Mutations in a minibinder against Streptococcus equi EssB

The target was the ESAT-6 secretion system protein EssB from Streptococcus equi, possibly a single domain of it: MKTIIRELLVEDVKGDAEVAYTLLASEHSLFVPSKLEQASDKLILEASLDDVYDWSALETMIVEEKLRHLLNLSELFDQLSDSKFTYSFTPDNLVFNRNAEPRLIFRGIKDQVPPYQPLEPEAFVGTLKSF

The starting design was a 68-residue minibinder: MRRFVRWGGRGLFPATRDEVDDFFRRFRAYLDADDEPAILAALRSRRREYRRNAPELRRELRAAGLLR

The predicted pose of the binder on its target:
Amino acid sequence: MKTIIRELLVEDVKGDAEVAYTLLASEHSLFVPSKLEQASDKLILEASLDDVYDWSALETMIVEEKLRHLLNLSELFDQLSDSKFTYSFTPDNLVFNRNAEPRLIFRGIKDQVPPYQPLEPEAFVGTLKSF
Amino acid sequence: MRRFVRWGGRGLFPATRDEVDDFFRRFRAYLDADDEPAILAALRSRRREYRRNAPELRRELRAAGLLR
Repeated sequence: MKTIIRELLVEDVKGDAEVAYTLLASEHSLFVPSKLEQASDKLILEASLDDVYDWSALETMIVEEKLRHLLNLSELFDQLSDSKFTYSFTPDNLVFNRNAEPRLIFRGIKDQVPPYQPLEPEAFVGTLKSF
Repeated sequence: MRRFVRWGGRGLFPATRDEVDDFFRRFRAYLDADDEPAILAALRSRRREYRRNAPELRRELRAAGLLR
């Protein structure tokens, strides 16, 4: 079993904390499975990285497979547009499953949980320059 | 009429190597120009082509015994 941890300060959660915690713990097909625990003044998010591979695997793929992954990334961006979920679109927050489908590792909630603002198209496009 | 799209490597992708190379050449030009609308439009257009062709491809692979 492979996991990764993110720590947040409880004080950084804005608005209704119960709503925020419910959203952070909710299942979502575009995010890897995760668990939320509160320990004192911190929130501990433990994300599962079972059966996924990271961005570095793209480097050795043939161009057809690179295009397949790129198109799936574009689908993820479009599906999360207008969503309440925020996220960093960086290689360290992205994995792919065995069907070349991207999954985000950690999420935020608009105006409630960092990152507080939705991903801008400029940031999405900026990350794609490494393709 | 062409029902087949050449496949590269292990992936089942309905495009030839030349078509993929052409896409990346144009895509790189859009990236260099920082043309966000063109970049997003190119990706969406290519996804529509992929979706249009995928059901026929799956049927052909099943008929050939390469997919369940």

The site was mostly helical, with target L67, L70, L71, F124 and V125 forming a nonpolar surface among charged residues. Binder helix 2 set V20, F23, F24 and F27 against the target stretch from V63 to L70, while helix 3 met the stretches from L70 to D78 and P121 to V125. All structures and outcomes here came from computational prediction, not experiment.

1. L40->G, in binder helix 3, was predicted to diminish binding. Leucine had rested on target F124, whereas glycine made no steady contact, and the salt bridge from binder R44 to target D78 also disappeared. Glycine probably cost both nonpolar packing and helix stability.

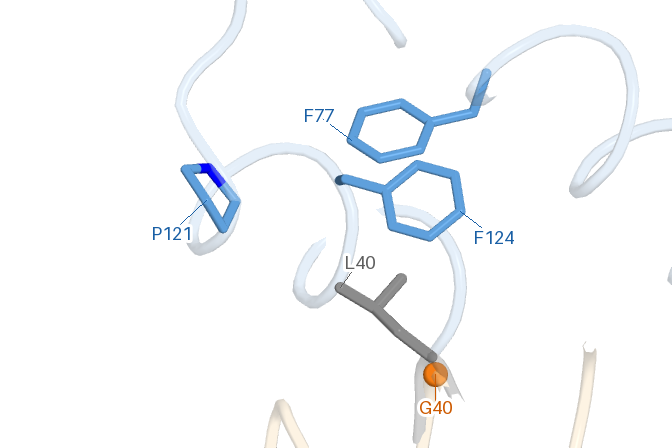
L40->G near target F77, P121 and F124, with the old side chain gray, the new residue orange and target residues blue. Throughout, dashed lines are the polar contacts of just the one model drawn; the text goes by what most predictions agree on, which may be fewer bonds.

2. E36->A, also in helix 3, diminished predicted binding. Glutamate had touched target P121 and E122, despite sharing the latter's charge. Alanine met target E122 and V125 instead, and binder R47 lost its salt bridge to target E75. The lost contacts may have outweighed any relief from repulsion.

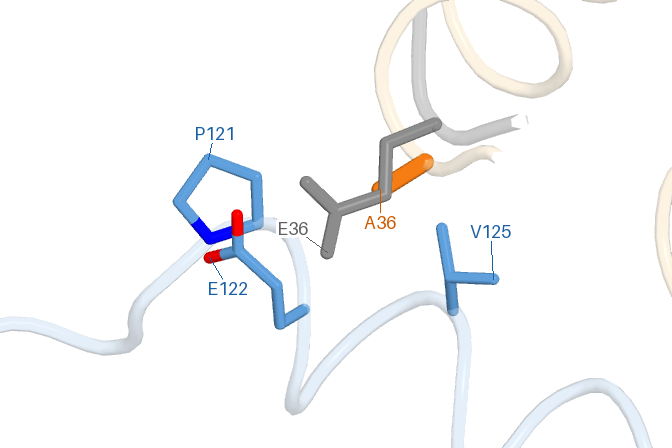
E36->A beside target P121, E122 and V125.

3. E36->K was predicted to diminish binding greatly. Lysine might have been expected to pair with target E122, but the variant could not be placed reliably on the target, leaving no contacts to explain the result.

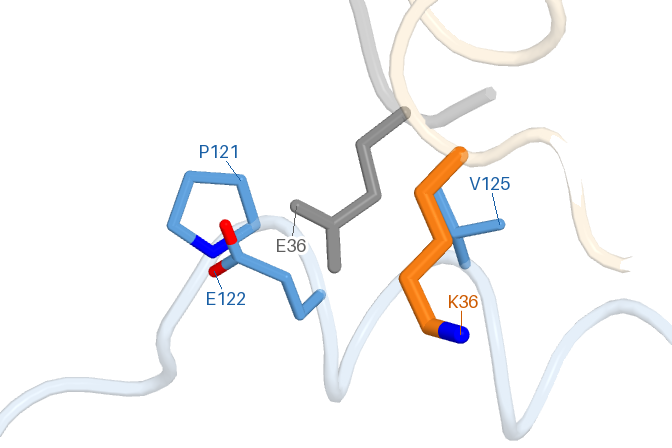
E36->K with target P121, E122 and V125.

4. Together, G8->L, F24->L and E36->F diminished predicted binding. In helix 2, F24 had spanned target V63, K66, L67 and L70, while the smaller leucine reached only V63. F36 met target E122 and V125, and loop position 8 had no steady contact either way. Binder V20 and R47 also lost contacts. Removal of the F24 ring was a plausible cause, though not isolated.

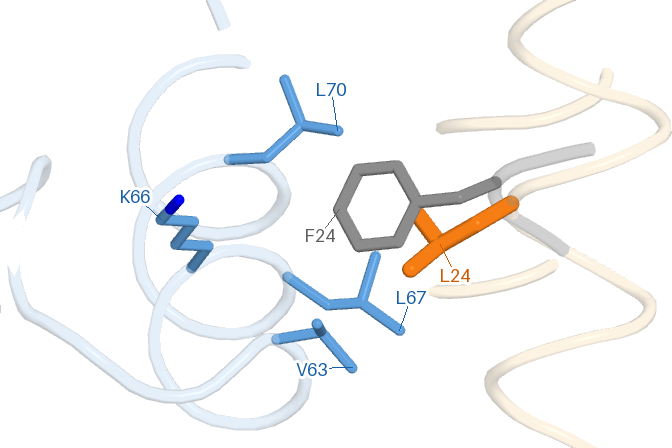
F24->L against target V63, K66, L67 and L70.

5. The variant with F13->H, D34->V and L43->F was predicted to diminish binding sharply. Loop residue F13 had covered target L67 and R68, loop residue D34 had paired with target K129, and L43 in helix 3 had met target L70 and S74. No dependable pose emerged, and the three effects could not be separated.

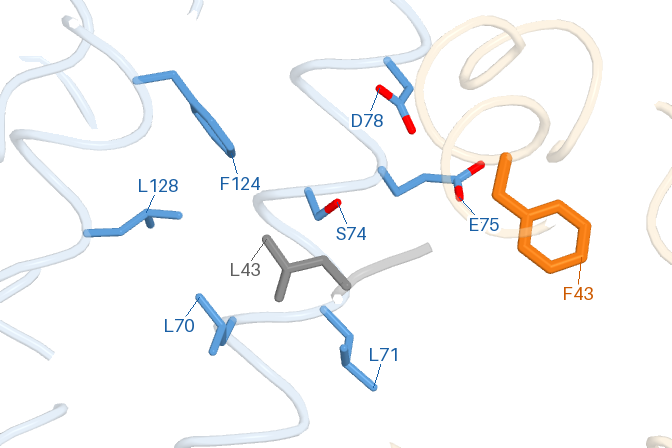
L43->F laid onto the earlier design's pose, near target L70, L71, S74 and F124.

6. With D21->S in helix 2, predicted binding diminished greatly. Aspartate had only grazed target V63, yet the variant's placement became uncertain. That slight contact did not explain so large a loss.

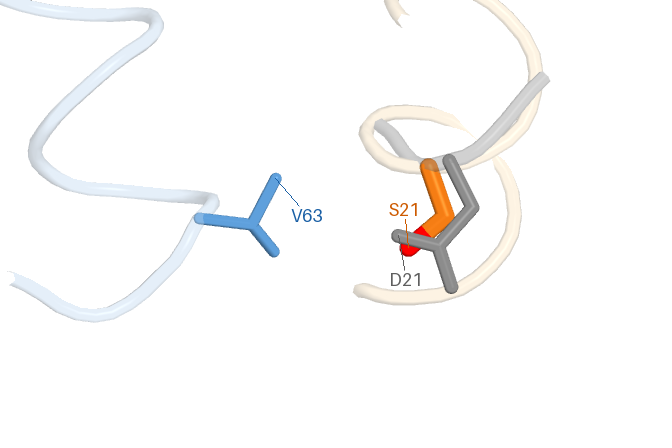
D21->S near target V63.

7. I39->Y, in helix 3, was predicted to diminish binding. Tyrosine kept the contact with target V125, and binder L31 gained one with target L128, but the salt bridge from binder D34 to target K129 was lost. The bulky ring may have shifted its neighbors.

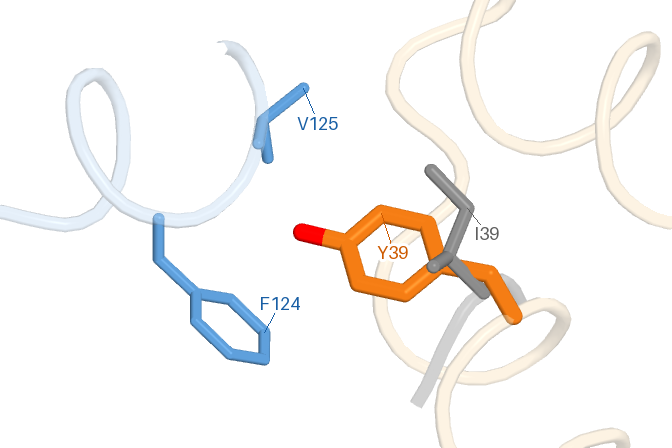
I39->Y beside target F124 and V125.

8. I39->V was predicted to boost binding, and the variant became the best design so far. Valine, one carbon smaller, still lay against target V125. Binder L31 gained target L128, but it had also done so in poorer variants, so a better fit of the compact nonpolar side chain seemed the likelier reason. V39 was carried forward.

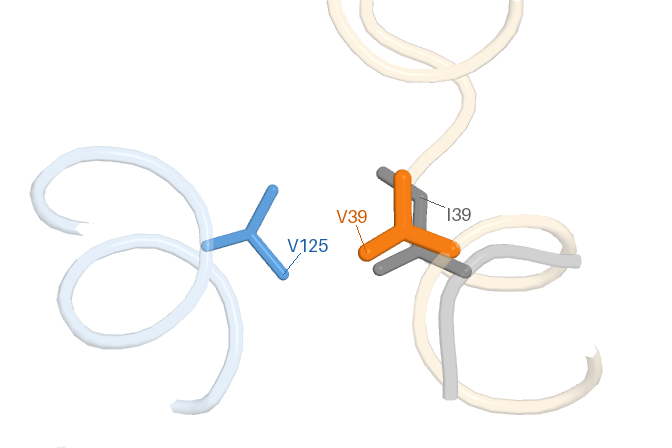
I39->V against target V125.

9. Combining R10->L, F24->R and R47->M greatly diminished predicted binding relative to the V39 design. No reliable pose remained. Loop residue R10 had lacked steady contacts, but F24->R put a charge on a largely nonpolar patch, and R47->M removed the helix 3 group that bonded to target S74, E75 and D78. Either could have been costly.

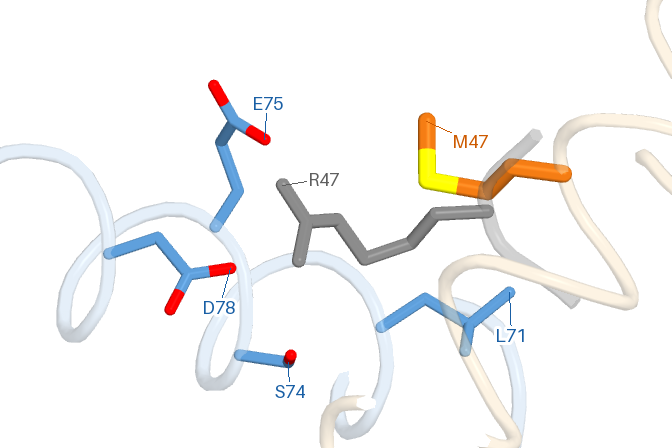
R47->M laid onto the earlier design's pose, with target L71, S74, E75 and D78.

10. E36->A, now alongside V39, left predicted binding about the same and was not kept. Alanine retained target V125, traded P121 for E122 and removed the like-charge pairing. Unlike in variant 2, binder R47 kept its salt bridge to target E75, which may explain the different outcome.

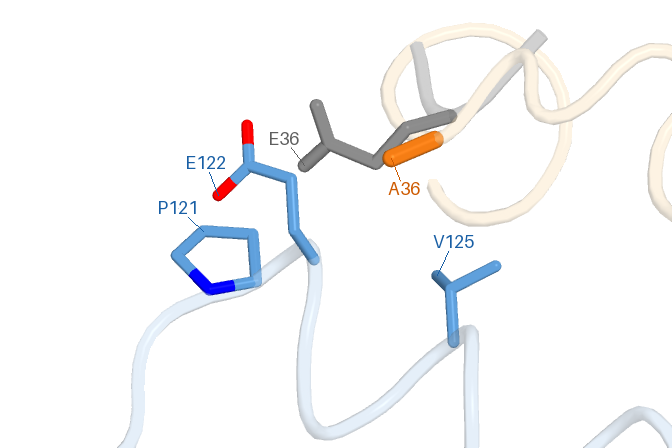
E36->A near target P121, E122 and V125.

11. G9->A, R28->L and E36->S were jointly predicted to diminish binding severely. Loop residue G9 had made no steady contact, R28 in helix 2 had brushed target F131, and E36 had met target P121 and V125. The variant lacked a trustworthy pose, and no single mutation could be blamed.

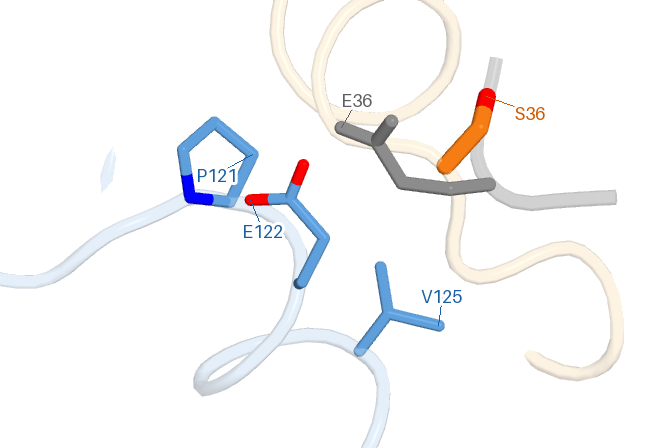
E36->S laid onto the earlier design's pose, beside target P121, E122 and V125.

12. Predicted binding diminished steeply with F23->N in helix 2. Phenylalanine had leaned on target L67, and the variant could not be positioned with confidence. A small polar amide probably could not replace the ring's packing, whether against the target or within the binder.

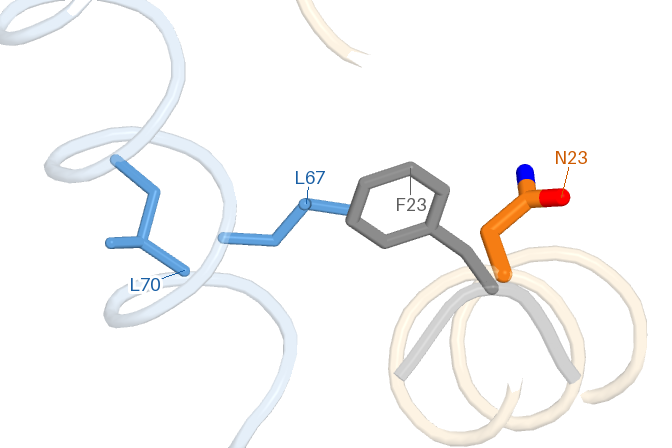
F23->N near target L67 and L70.

13. The combination of R6->P, R17->Q and L31->M was predicted to diminish binding. In helix 2, Q17 lost arginine's salt bridge to target E64, while M31 added target V125 to its contacts with L128 and K129. Binder F27 lost target L128, and P6 only skimmed target E64. The missing charge pair, or proline's disturbance of helix 1, may have been responsible.

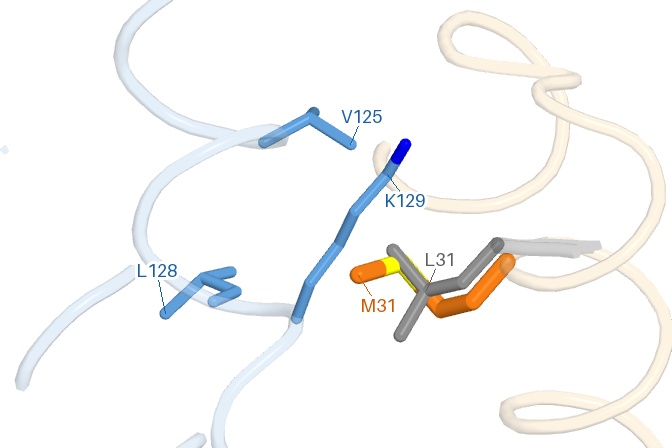
L31->M with target V125, L128 and K129.

14. V39->S greatly diminished predicted binding. Serine scarcely reached target V125, binder F27 lost target L128, and binder R47 lost its salt bridge to target E75. Together with the tyrosine and isoleucine results, this suggested that position 39 needed a side chain both compact and nonpolar.

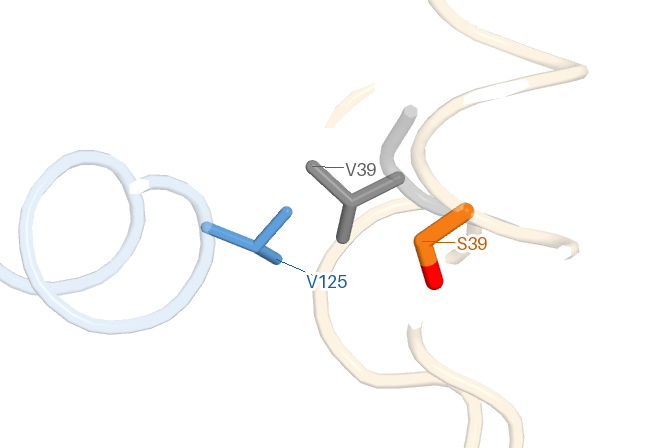
V39->S beside target V125.

15. F23->Y was predicted to diminish binding strongly. It added only a hydroxyl to the ring that had met target L67, yet no credible pose resulted. As with asparagine, a polar group may have been poorly tolerated in these nonpolar surroundings.

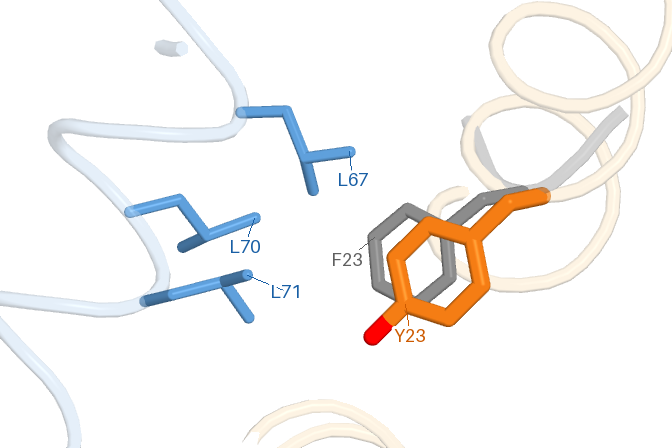
F23->Y near target L67, L70 and L71.

16. With R28->F, predicted binding diminished. Both residues made only glancing contact with target F131, and binder W7 gained a contact with target R68. These contacts did not account for the decline.

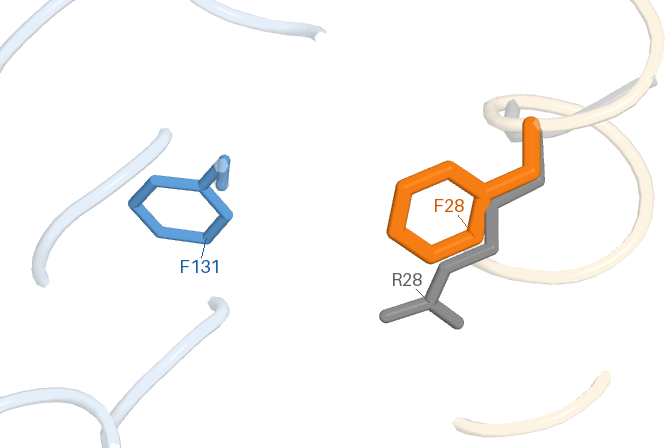
R28->F beside target F131.

17. D34->Q, in the loop between helices 2 and 3, was predicted to diminish binding greatly. Neutral glutamine could not reproduce the salt bridge to target K129, and the binder's placement became unreliable. Aspartate may have mattered for its charge, for shaping the loop, or both.

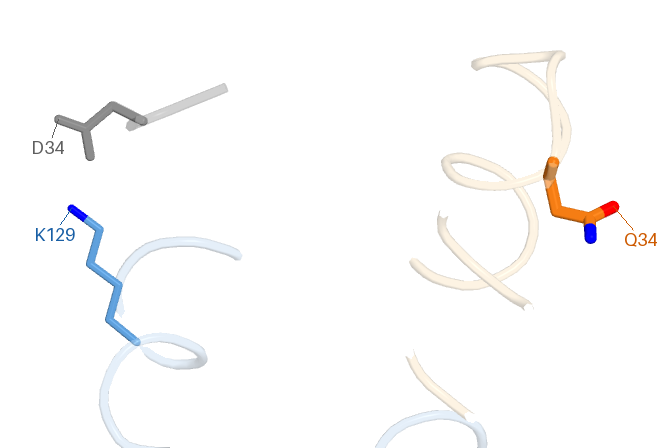
D34->Q laid onto the earlier design's pose, near target K129.

18. F27->W, in helix 2, left predicted binding essentially unchanged and was not retained. Tryptophan touched target L70 and L128 just as phenylalanine had, suggesting room for a larger ring but no benefit from it.

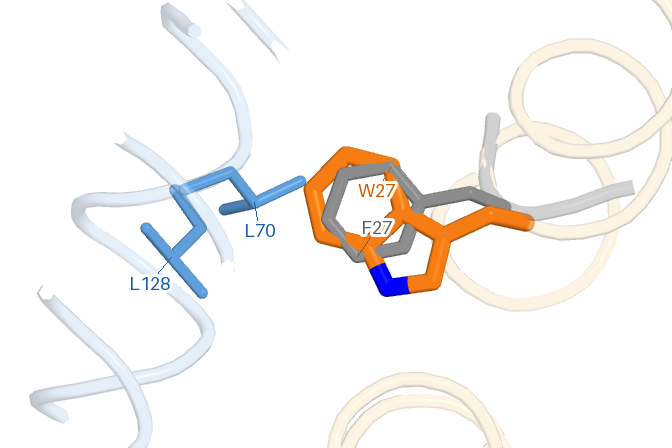
F27->W against target L70 and L128.

19. A15->F, E36->A and Y50->W together were predicted to boost binding, and all were kept. In helix 3, Y50 had made no steady contact, whereas W50 lay across target R68, L71 and N72. Binder G11 gained a backbone hydrogen bond to target R68, although binder L31 lost target L128. A36 touched target V125, and loop position 15 still had no steady partner. Since E36->A alone had been neutral in this background, the broad tryptophan ring was the likeliest contributor, but it was never tested alone.

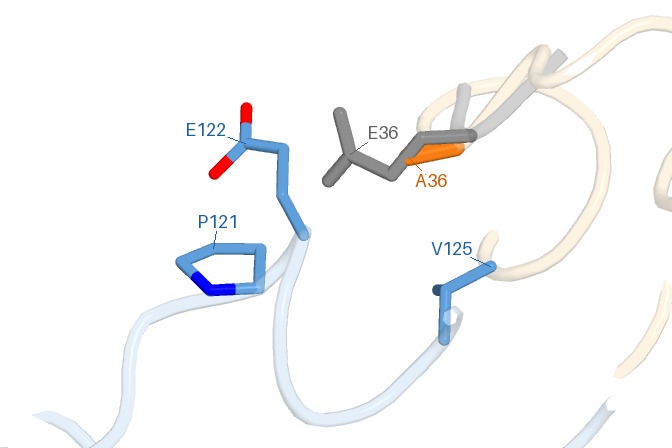
E36->A with target P121, E122 and V125.

The best design overall was variant 19, which carried A15->F, E36->A, I39->V and Y50->W and was predicted to bind far better than the start, with a confidently modelled interface: MRRFVRWGGRGLFPFTRDEVDDFFRRFRAYLDADDAPAVLAALRSRRREWRRNAPELRRELRAAGLLR

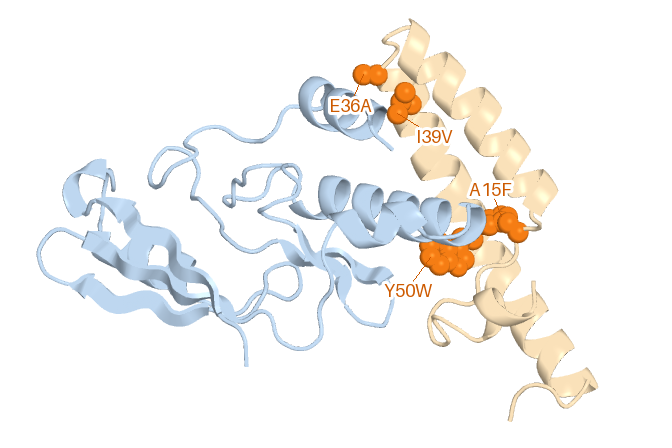
The final complex, with the target pale blue, the binder pale orange and side chains that differ from the start as orange spheres.

Overall, the predictions favored a nonpolar binder face bordered by matched charges. In helix 2, this meant phenylalanine at 23 on target L67, F24 across target V63 to L70, and phenylalanine or tryptophan at 27. In helix 3, it meant compact valine at 39 on target V125, leucine at 40 on target F124, and probably tryptophan at 50 over target R68, L71 and N72. The favored designs kept D34 paired with target K129, R17 with target E64, R44 with target D78, and R47 with target E75 and D78, although only D34 among these was mutated alone.

The predictions disfavored polar groups at binder position 23, serine or tyrosine at 39, glycine at 40 and lysine at 36, where the effect of alanine depended on the background. They also favored keeping D21 and R28, despite the sparse contacts those residues made with the target.